User: The target is a cupin type-1 domain-containing protein, or possibly one domain of it: MFSAALVTVQPGAMRELHWHTTSDEWNFFLQGSARMTIFKAPSSSRTFDYTAGDVGYIEAAECHYIENTGTEDVIFLEVLQAPKFSDISVSQWLALTPRQVVKDTLHLPDSVLDKLPRDKTLIKPGNKNMTAIADGAGESSTAAAGAGKA

The starting minibinder is: RRFIVVNDDGDLVRVTAYRERDDDGRRRYRIIFLFRADDDDDSRRVIRRQGEFSDDIRRAIRERGLDYNVDLYPRRFRDDDGRIMVRAELILER

Predicted structure:
Amino acid sequence: MFSAALVTVQPGAMRELHWHTTSDEWNFFLQGSARMTIFKAPSSSRTFDYTAGDVGYIEAAECHYIENTGTEDVIFLEVLQAPKFSDISVSQWLALTPRQVVKDTLHLPDSVLDKLPRDKTLIKPGNKNMTAIADGAGESSTAAAGAGKA
Amino acid sequence: RRFIVVNDDGDLVRVTAYRERDDDGRRRYRIIFLFRADDDDDSRRVIRRQGEFSDDIRRAIRERGLDYNVDLYPRRFRDDDGRIMVRAELILER
């Protein structure tokens, strides 16, 4: 089973840091200018710039974001090998973890940690237009992989 | 609100994708979905669902004002083990 979404990220916005637990992801960039960093085990990250005509590929469990770096909407087709879109966002992961564990991990004050959203918000900041997901839960989608350039 | 098209018919085996240029130098995407099907009736249902999926993608692209053509080329075949397979090739071309 697989799913697809057409994702819009407005100028000044980003698809937040997140990952998908079980599926690889393809992104087919159709409009705009985007930047993505993919964190790859065991200890590397790669940052790539994308425009229309570029392909991103993200292996399952690789954490990433997609940032609009231009002046027009970024629009991409996202394809997942999963029956539905689901992801774990970094902000949600931290907000739902016992506070002292987060503090011991990050050494951040409560005033910063209190701002972490407990509800999913797929596009940040600006909080606009997750236009291709209709699942009732506000699930996310994304991909990256400079290595996915075919 | 936009919707996700969930393709839950048949066993999806693989998704592969290529960025290409056609004979005129135009950029296009070729996205290949490979499915296993249980029998001939199942394979026809898988093909129908891919048609619906491509129609939904085309509509979503048009609603956003993008100038991409969306085409689907399904094909049935048998693999080395004799299983019925469906290869659905989705083309997005500007």

Where does it sit?

Model: Its first strand pairs with the target's N-terminal strand. Its second and third strands and a helix cover a largely hydrophobic surface including target Phe2, Trp26, Phe28 and Leu30, with Asp54 at the edge. Every structure here, and every gain, loss or tie, is computed rather than measured.

User: Binder Tyr29, in the third strand, lies against target Phe28, Leu30 and Val55 and hydrogen-bonds to nearby backbone. Helix residue Ile57 grazes target Ala4 and Leu77. Is swapping Tyr29 to Ile and Ile57 to Pro bad news for binding?

Model: Yes, the prediction is far worse, with no reliable placement on the target. Proline may disrupt the helix, and isoleucine cannot form the hydroxyl's bonds, but their effects are not separated. The starting design remains the parent, the best so far.

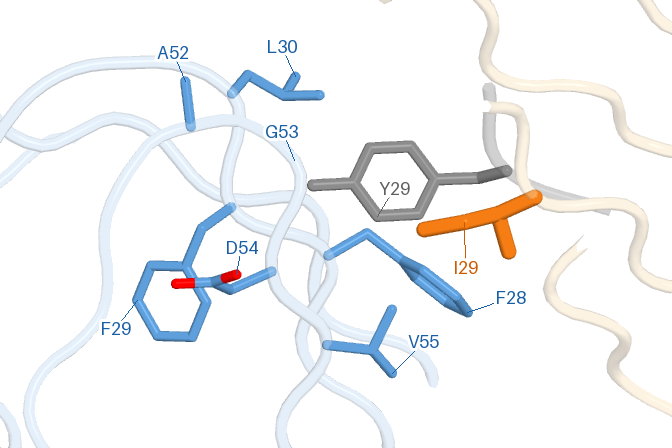
Tyr29 to Ile near target Phe28, Leu30 and Asp54, with the old side chain gray, the new one orange and target residues blue. Only one of the repeated predictions is pictured each time, with dashes for its possible hydrogen bonds; the text counts only contacts that most of the models share.

User: Binder Ile4, in the first strand, touches target Ser3 and Phe85. Loop residue Tyr68 rests on target Leu30 and bonds to its backbone. Does the Ile4 to Phe, Tyr68 to Leu variant lose affinity?

Model: Yes, predicted affinity falls sharply, and no convincing complex emerges. Crowding by phenylalanine or loss of the tyrosine's hydrogen bond could be responsible. The parent stays.

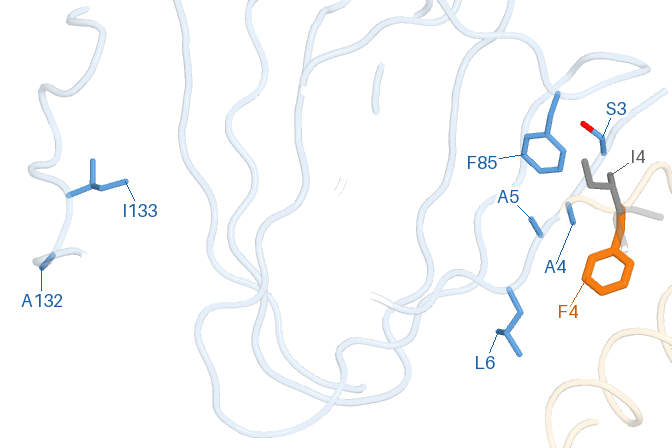
Ile4 to Phe near target Ser3 and Phe85.

User: Binder Val6 touches target Pro83, and second-strand Ala17 meets target Trp26 and Phe28. Do Val6 to Asn and Ala17 to Gly do anything to binding?

Model: Yes, they greatly strengthen predicted binding, making this the parent. Asn6 hydrogen-bonds to target Ser3, while Gly17 only brushes the two rings. The backbones of binder Val13 and Val15 gain bonds to target Gln81 and Trp26. Removing a methyl group may let that strand settle closer, though neither swap is tested alone.

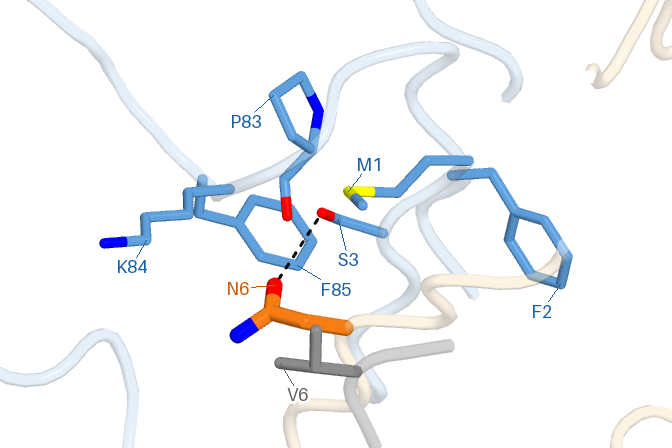
Val6 to Asn near target Ser3 and Pro83.

User: Binder Asn6 now bonds to target Ser3, and second-strand Leu12 contacts target Met1, Phe2 and Gln81. Is the binder improved by Asn6 to Leu with Leu12 to Asn?

Model: It appears not; predicted binding worsens and the binder shifts. Leu6 finds no lasting partner, while Asn12 bonds to target Met1's backbone but leaves Gln81. Position 6 may prefer a polar side chain. Both swaps are dropped.

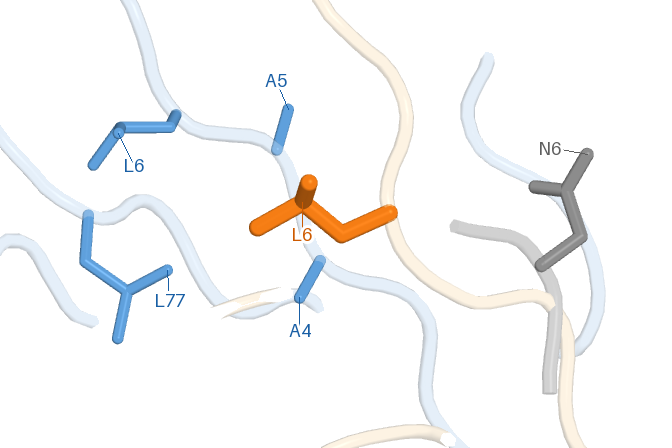
Asn6 to Leu near target Ala4 and Leu6, with the old binder laid onto the new pose.

User: Binder Phe3 pairs with target Leu6, loop residue Asp8 touches target Met1, Val15 packs against target Trp26 and Val79, and third-strand Phe35 meets target Phe2. What follows from Phe3 to Leu, Asp8 to Glu, Val15 to Arg and Phe35 to His?

Model: Modelled binding becomes much weaker, so the parent stays. The binder moves: Leu3 lands on target Trp26 and Val79, Glu8 and His35 lose steady contact, and Arg15 forms a salt bridge with target Glu59 beside the like-charged Lys40. Putting charge and polarity on hydrophobic surfaces is a plausible cause.

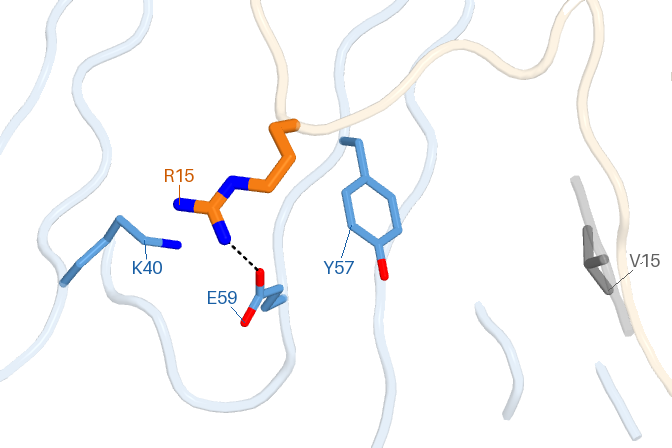
Val15 to Arg near target Lys40 and Glu59, with the old binder laid onto the new pose.

User: Binder Arg1 skims target Leu6 and Thr8. Binder Arg2 touches target Val7 and Leu122, close to target Arg15. Is swapping Arg1 to Ser and Arg2 to Ile bad news?

Model: No, it is good news for predicted binding, and this becomes the parent. Ser1 pairs with target Thr8's backbone, and Ile2 nestles against target Val7, Phe85, Leu122 and Ile123. Longer strand pairing, hydrophobic packing and less charge repulsion probably help, even though binder Asn6 loses its bond to target Ser3.

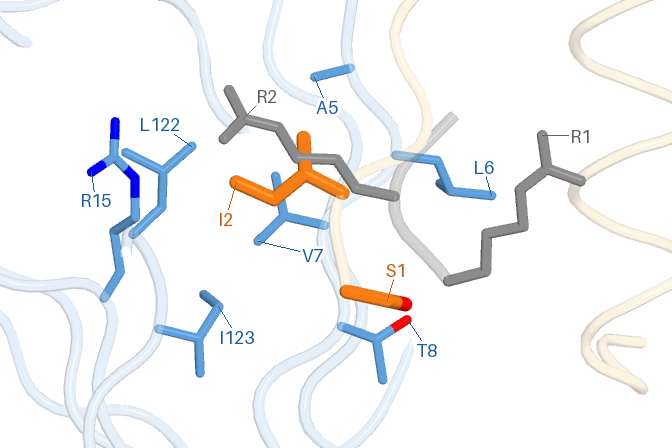
Arg2 to Ile and Arg1 to Ser near target Val7, Thr8, Arg15, Leu122 and Ile123.

User: In the binder's second strand, Tyr18 grazes target Phe28 and Arg21 has no lasting contact. Does the Tyr18 to Ser, Arg21 to Lys variant lose affinity?

Model: No, predicted affinity is preserved. Ser18 brushes target Phe28 and Val55, and Lys21 stays clear, so both positions seem peripheral. The parent stays.

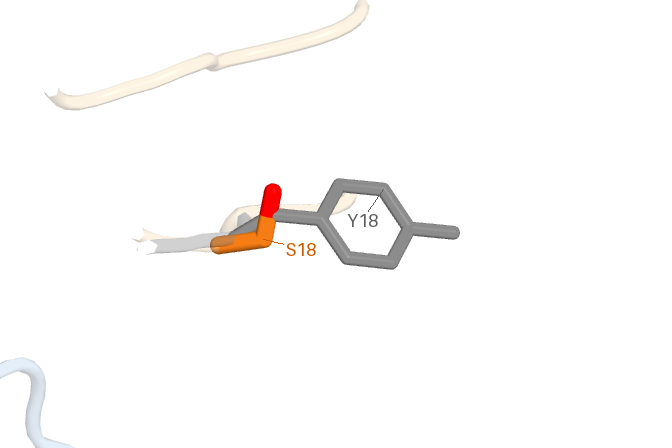
Tyr18 to Ser, with no target residue close enough to draw.

User: Binder Val5 pairs with target Ala4, Asp8 skims target Met1, and helix residue Gln50 skims target Phe2. Binder Tyr29 still covers target Phe28 and bonds to nearby backbone. Do Val5 to Trp, Asp8 to Pro, Tyr29 to Leu and Gln50 to Met do anything?

Model: Yes, they strengthen predicted binding and are carried forward. Trp5 keeps the backbone pairing, Pro8 stays marginal, and Met50 packs against target Phe2. Leu29 holds target Phe28 and Gly53 without the tyrosine's hydrogen bonds, so those are dispensable here. Added hydrophobic contact may explain the gain, but no single swap can be credited.

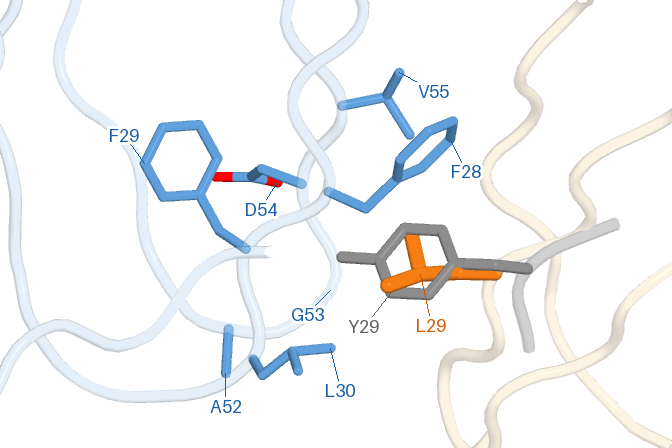
Tyr29 to Leu near target Phe28 and Gly53.

User: Binder Leu29 now sits on target Phe28 and Gly53, and loop residue Leu66 touches target Leu30, Gln31 and Ile75. Is the binder improved by Leu29 to Glu with Leu66 to Trp?

Model: It appears not; predicted binding worsens greatly, and both are dropped. Glu29 bonds to the backbone of target Phe29 and Gly53, but probably pays for burying a charge near target Asp54. Trp66 reaches target Leu6 and leaves Leu30, while binder Ile61 loses both, suggesting that the bulky ring displaces the helix.

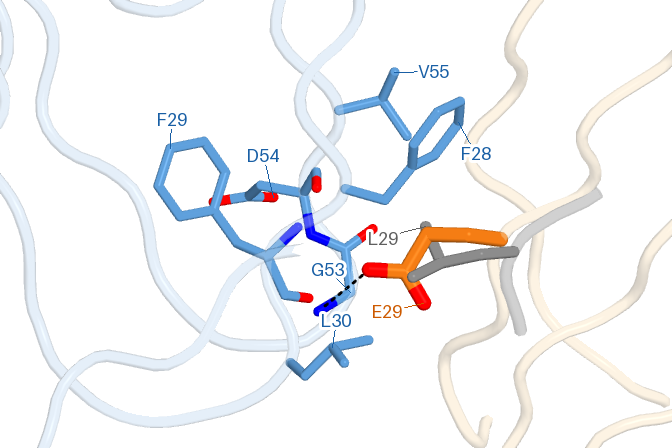
Leu29 to Glu near target Phe28, Phe29, Gly53 and Asp54.

User: Binder Phe3 pairs with target Leu6, Ile4 touches target Phe85, Val15 meets target Trp26 and Val79, and second-strand Arg19 forms a salt bridge with target Asp54. What follows from Phe3 to Ile, Ile4 to Thr, Val15 to Leu and Arg19 to Ser?

Model: Computed binding is essentially unchanged, so the parent stays. Ile3, Thr4 and Leu15 keep their predecessors' contacts, and Ser19 bonds to target Gly53's backbone. The salt bridge seems optional, and leucine evidently suits the hydrophobic patch about as well as valine.

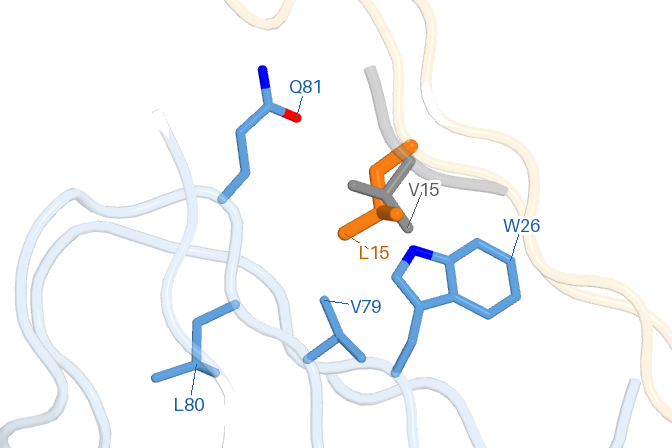
Val15 to Leu near target Trp26 and Val79.

User: Binder Phe3 and Asn7 pair with the backbone of target Leu6 and Phe2 respectively, and Asn7 also leans on Phe2. Is swapping Phe3 to Leu and Asn7 to Phe bad news?

Model: No, the prediction is neither better nor worse. Those contacts all persist, probably because backbone pairing accepts various side chains. This suggests Leu3 was not the main cause of the earlier setback. The parent stays.

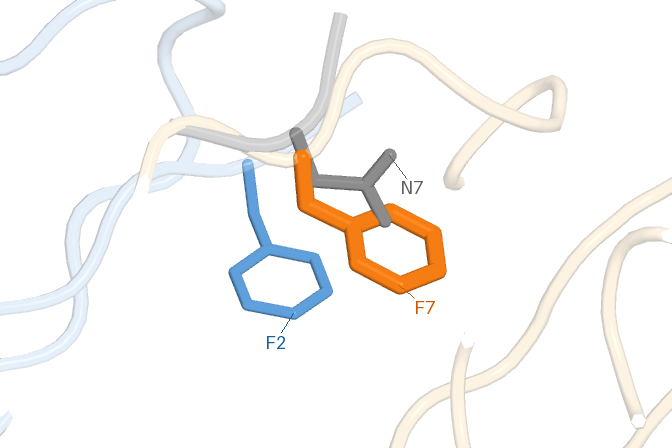
Asn7 to Phe beside target Phe2.

User: Binder Leu12 touches target Met1 and Gln81, and helix residue Ile61 contacts target Leu6 and Leu30. Does the Leu12 to Ile, Ile61 to Phe variant lose affinity?

Model: No, expected affinity holds level, and the parent stays. Ile12 keeps only target Met1, while Phe61 covers both leucines, which apparently leave room for a larger hydrophobic group.

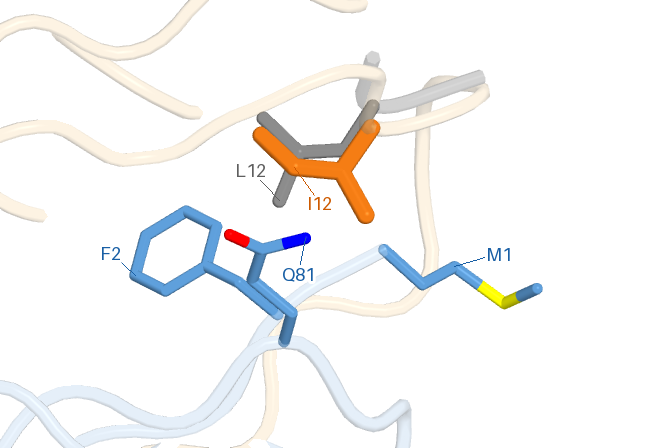
Leu12 to Ile near target Met1, Phe2 and Gln81.

User: With binder Phe3 paired to target Leu6, and Ile61 on target Leu6 and Leu30, do Phe3 to Met and Ile61 to Val do anything?

Model: Not really, they are predicted to be neutral and are not kept. Met3 preserves the pairing, and Val61 merely grazes target Leu30, so tight packing there seems unnecessary.

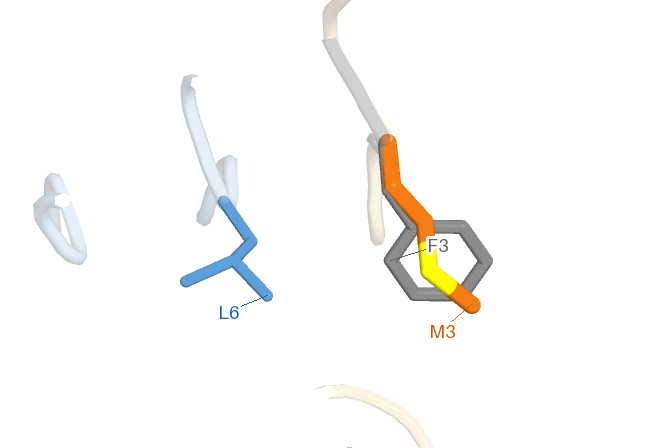
Phe3 to Met beside target Leu6.

User: Binder Phe3 pairs with target Leu6, Leu12 touches target Met1 and Gln81, Thr16 rests on target Trp26, and Tyr18 skims target Phe28. Is the binder improved by Phe3 to Thr, Leu12 to Asp, Thr16 to Ser and Tyr18 to Ser?

Model: It appears not; the prediction hardly changes, and the parent stays. Thr3 still pairs, while the other three make only glancing contact. New backbone bonds from binder Asn7 and Asp11 to target Pro83 and Met1 may compensate.

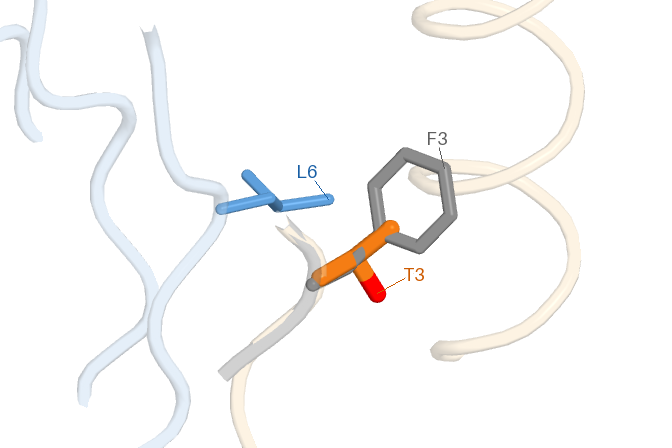
Phe3 to Thr beside target Leu6.

User: Binder Phe3, Asn7 and loop residue Asp9 pair with target Leu6, Phe2 and Met1 respectively, and helix residue Arg64 leans on target Leu6. What follows from Phe3 to Tyr, Asn7 to Phe, Asp9 to Asn and Arg64 to Gln?

Model: Predicted binding is about the same, so the parent stays. Tyr3 and Phe7 pair with and pack against their partners, Asn9 loses its bond, and Gln64 hydrogen-bonds to target Thr8. The small gains and losses may cancel.

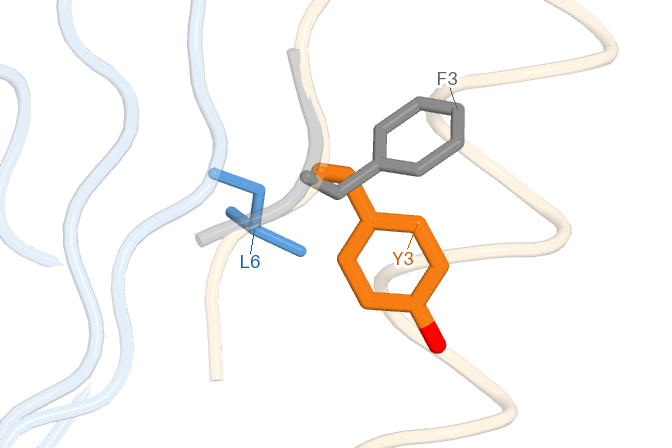
Phe3 to Tyr beside target Leu6.

User: Which design is best overall?

Model: The one carrying binder Ser1, Ile2, Trp5, Asn6, Pro8, Gly17, Leu29 and Met50, with a confidently modelled interface and predicted binding far better than the start: SIFIWNNPDGDLVRVTGYRERDDDGRRRLRIIFLFRADDDDDSRRVIRRMGEFSDDIRRAIRERGLDYNVDLYPRRFRDDDGRIMVRAELILER

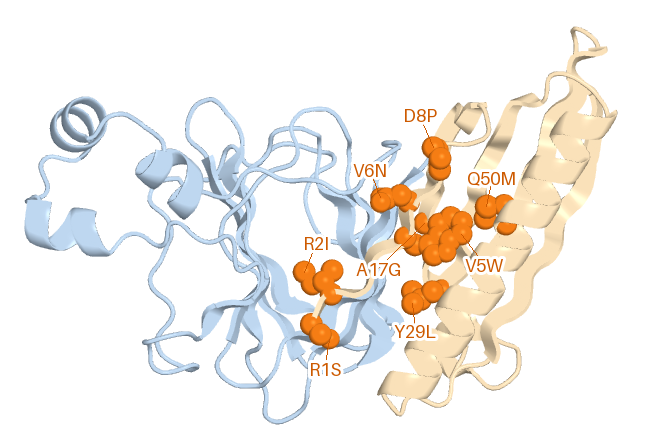
The whole final complex, with the target pale blue, the binder pale orange and side chains that differ from the start as orange spheres.

User: What does this target want from a binder?

Model: The predictions favor a strand whose positions 1, 3, 5 and 7 pair with target Thr8, Leu6, Ala4 and Phe2, with wide side-chain freedom at 3. They favor hydrophobic groups at binder position 2 against target Val7, Leu122 and Ile123, at 15 against Trp26 and Val79, at 29 and 31 against Phe28, and at 33, 35, 50 and 53 around Phe2. The best design also has a polar Asn6, a tiny Gly17, and Leu66 and Tyr68 over target Leu30. Binder positions 12, 18, 19, 21 and 61 are forgiving.

The predictions disfavor charge at binder positions 15 and 29, proline within the helix, bulky rings at 4 and 66, leucine at 6, and replacing Phe35 or Tyr68. Each warning comes from combined swaps, so the individual blame remains an inference.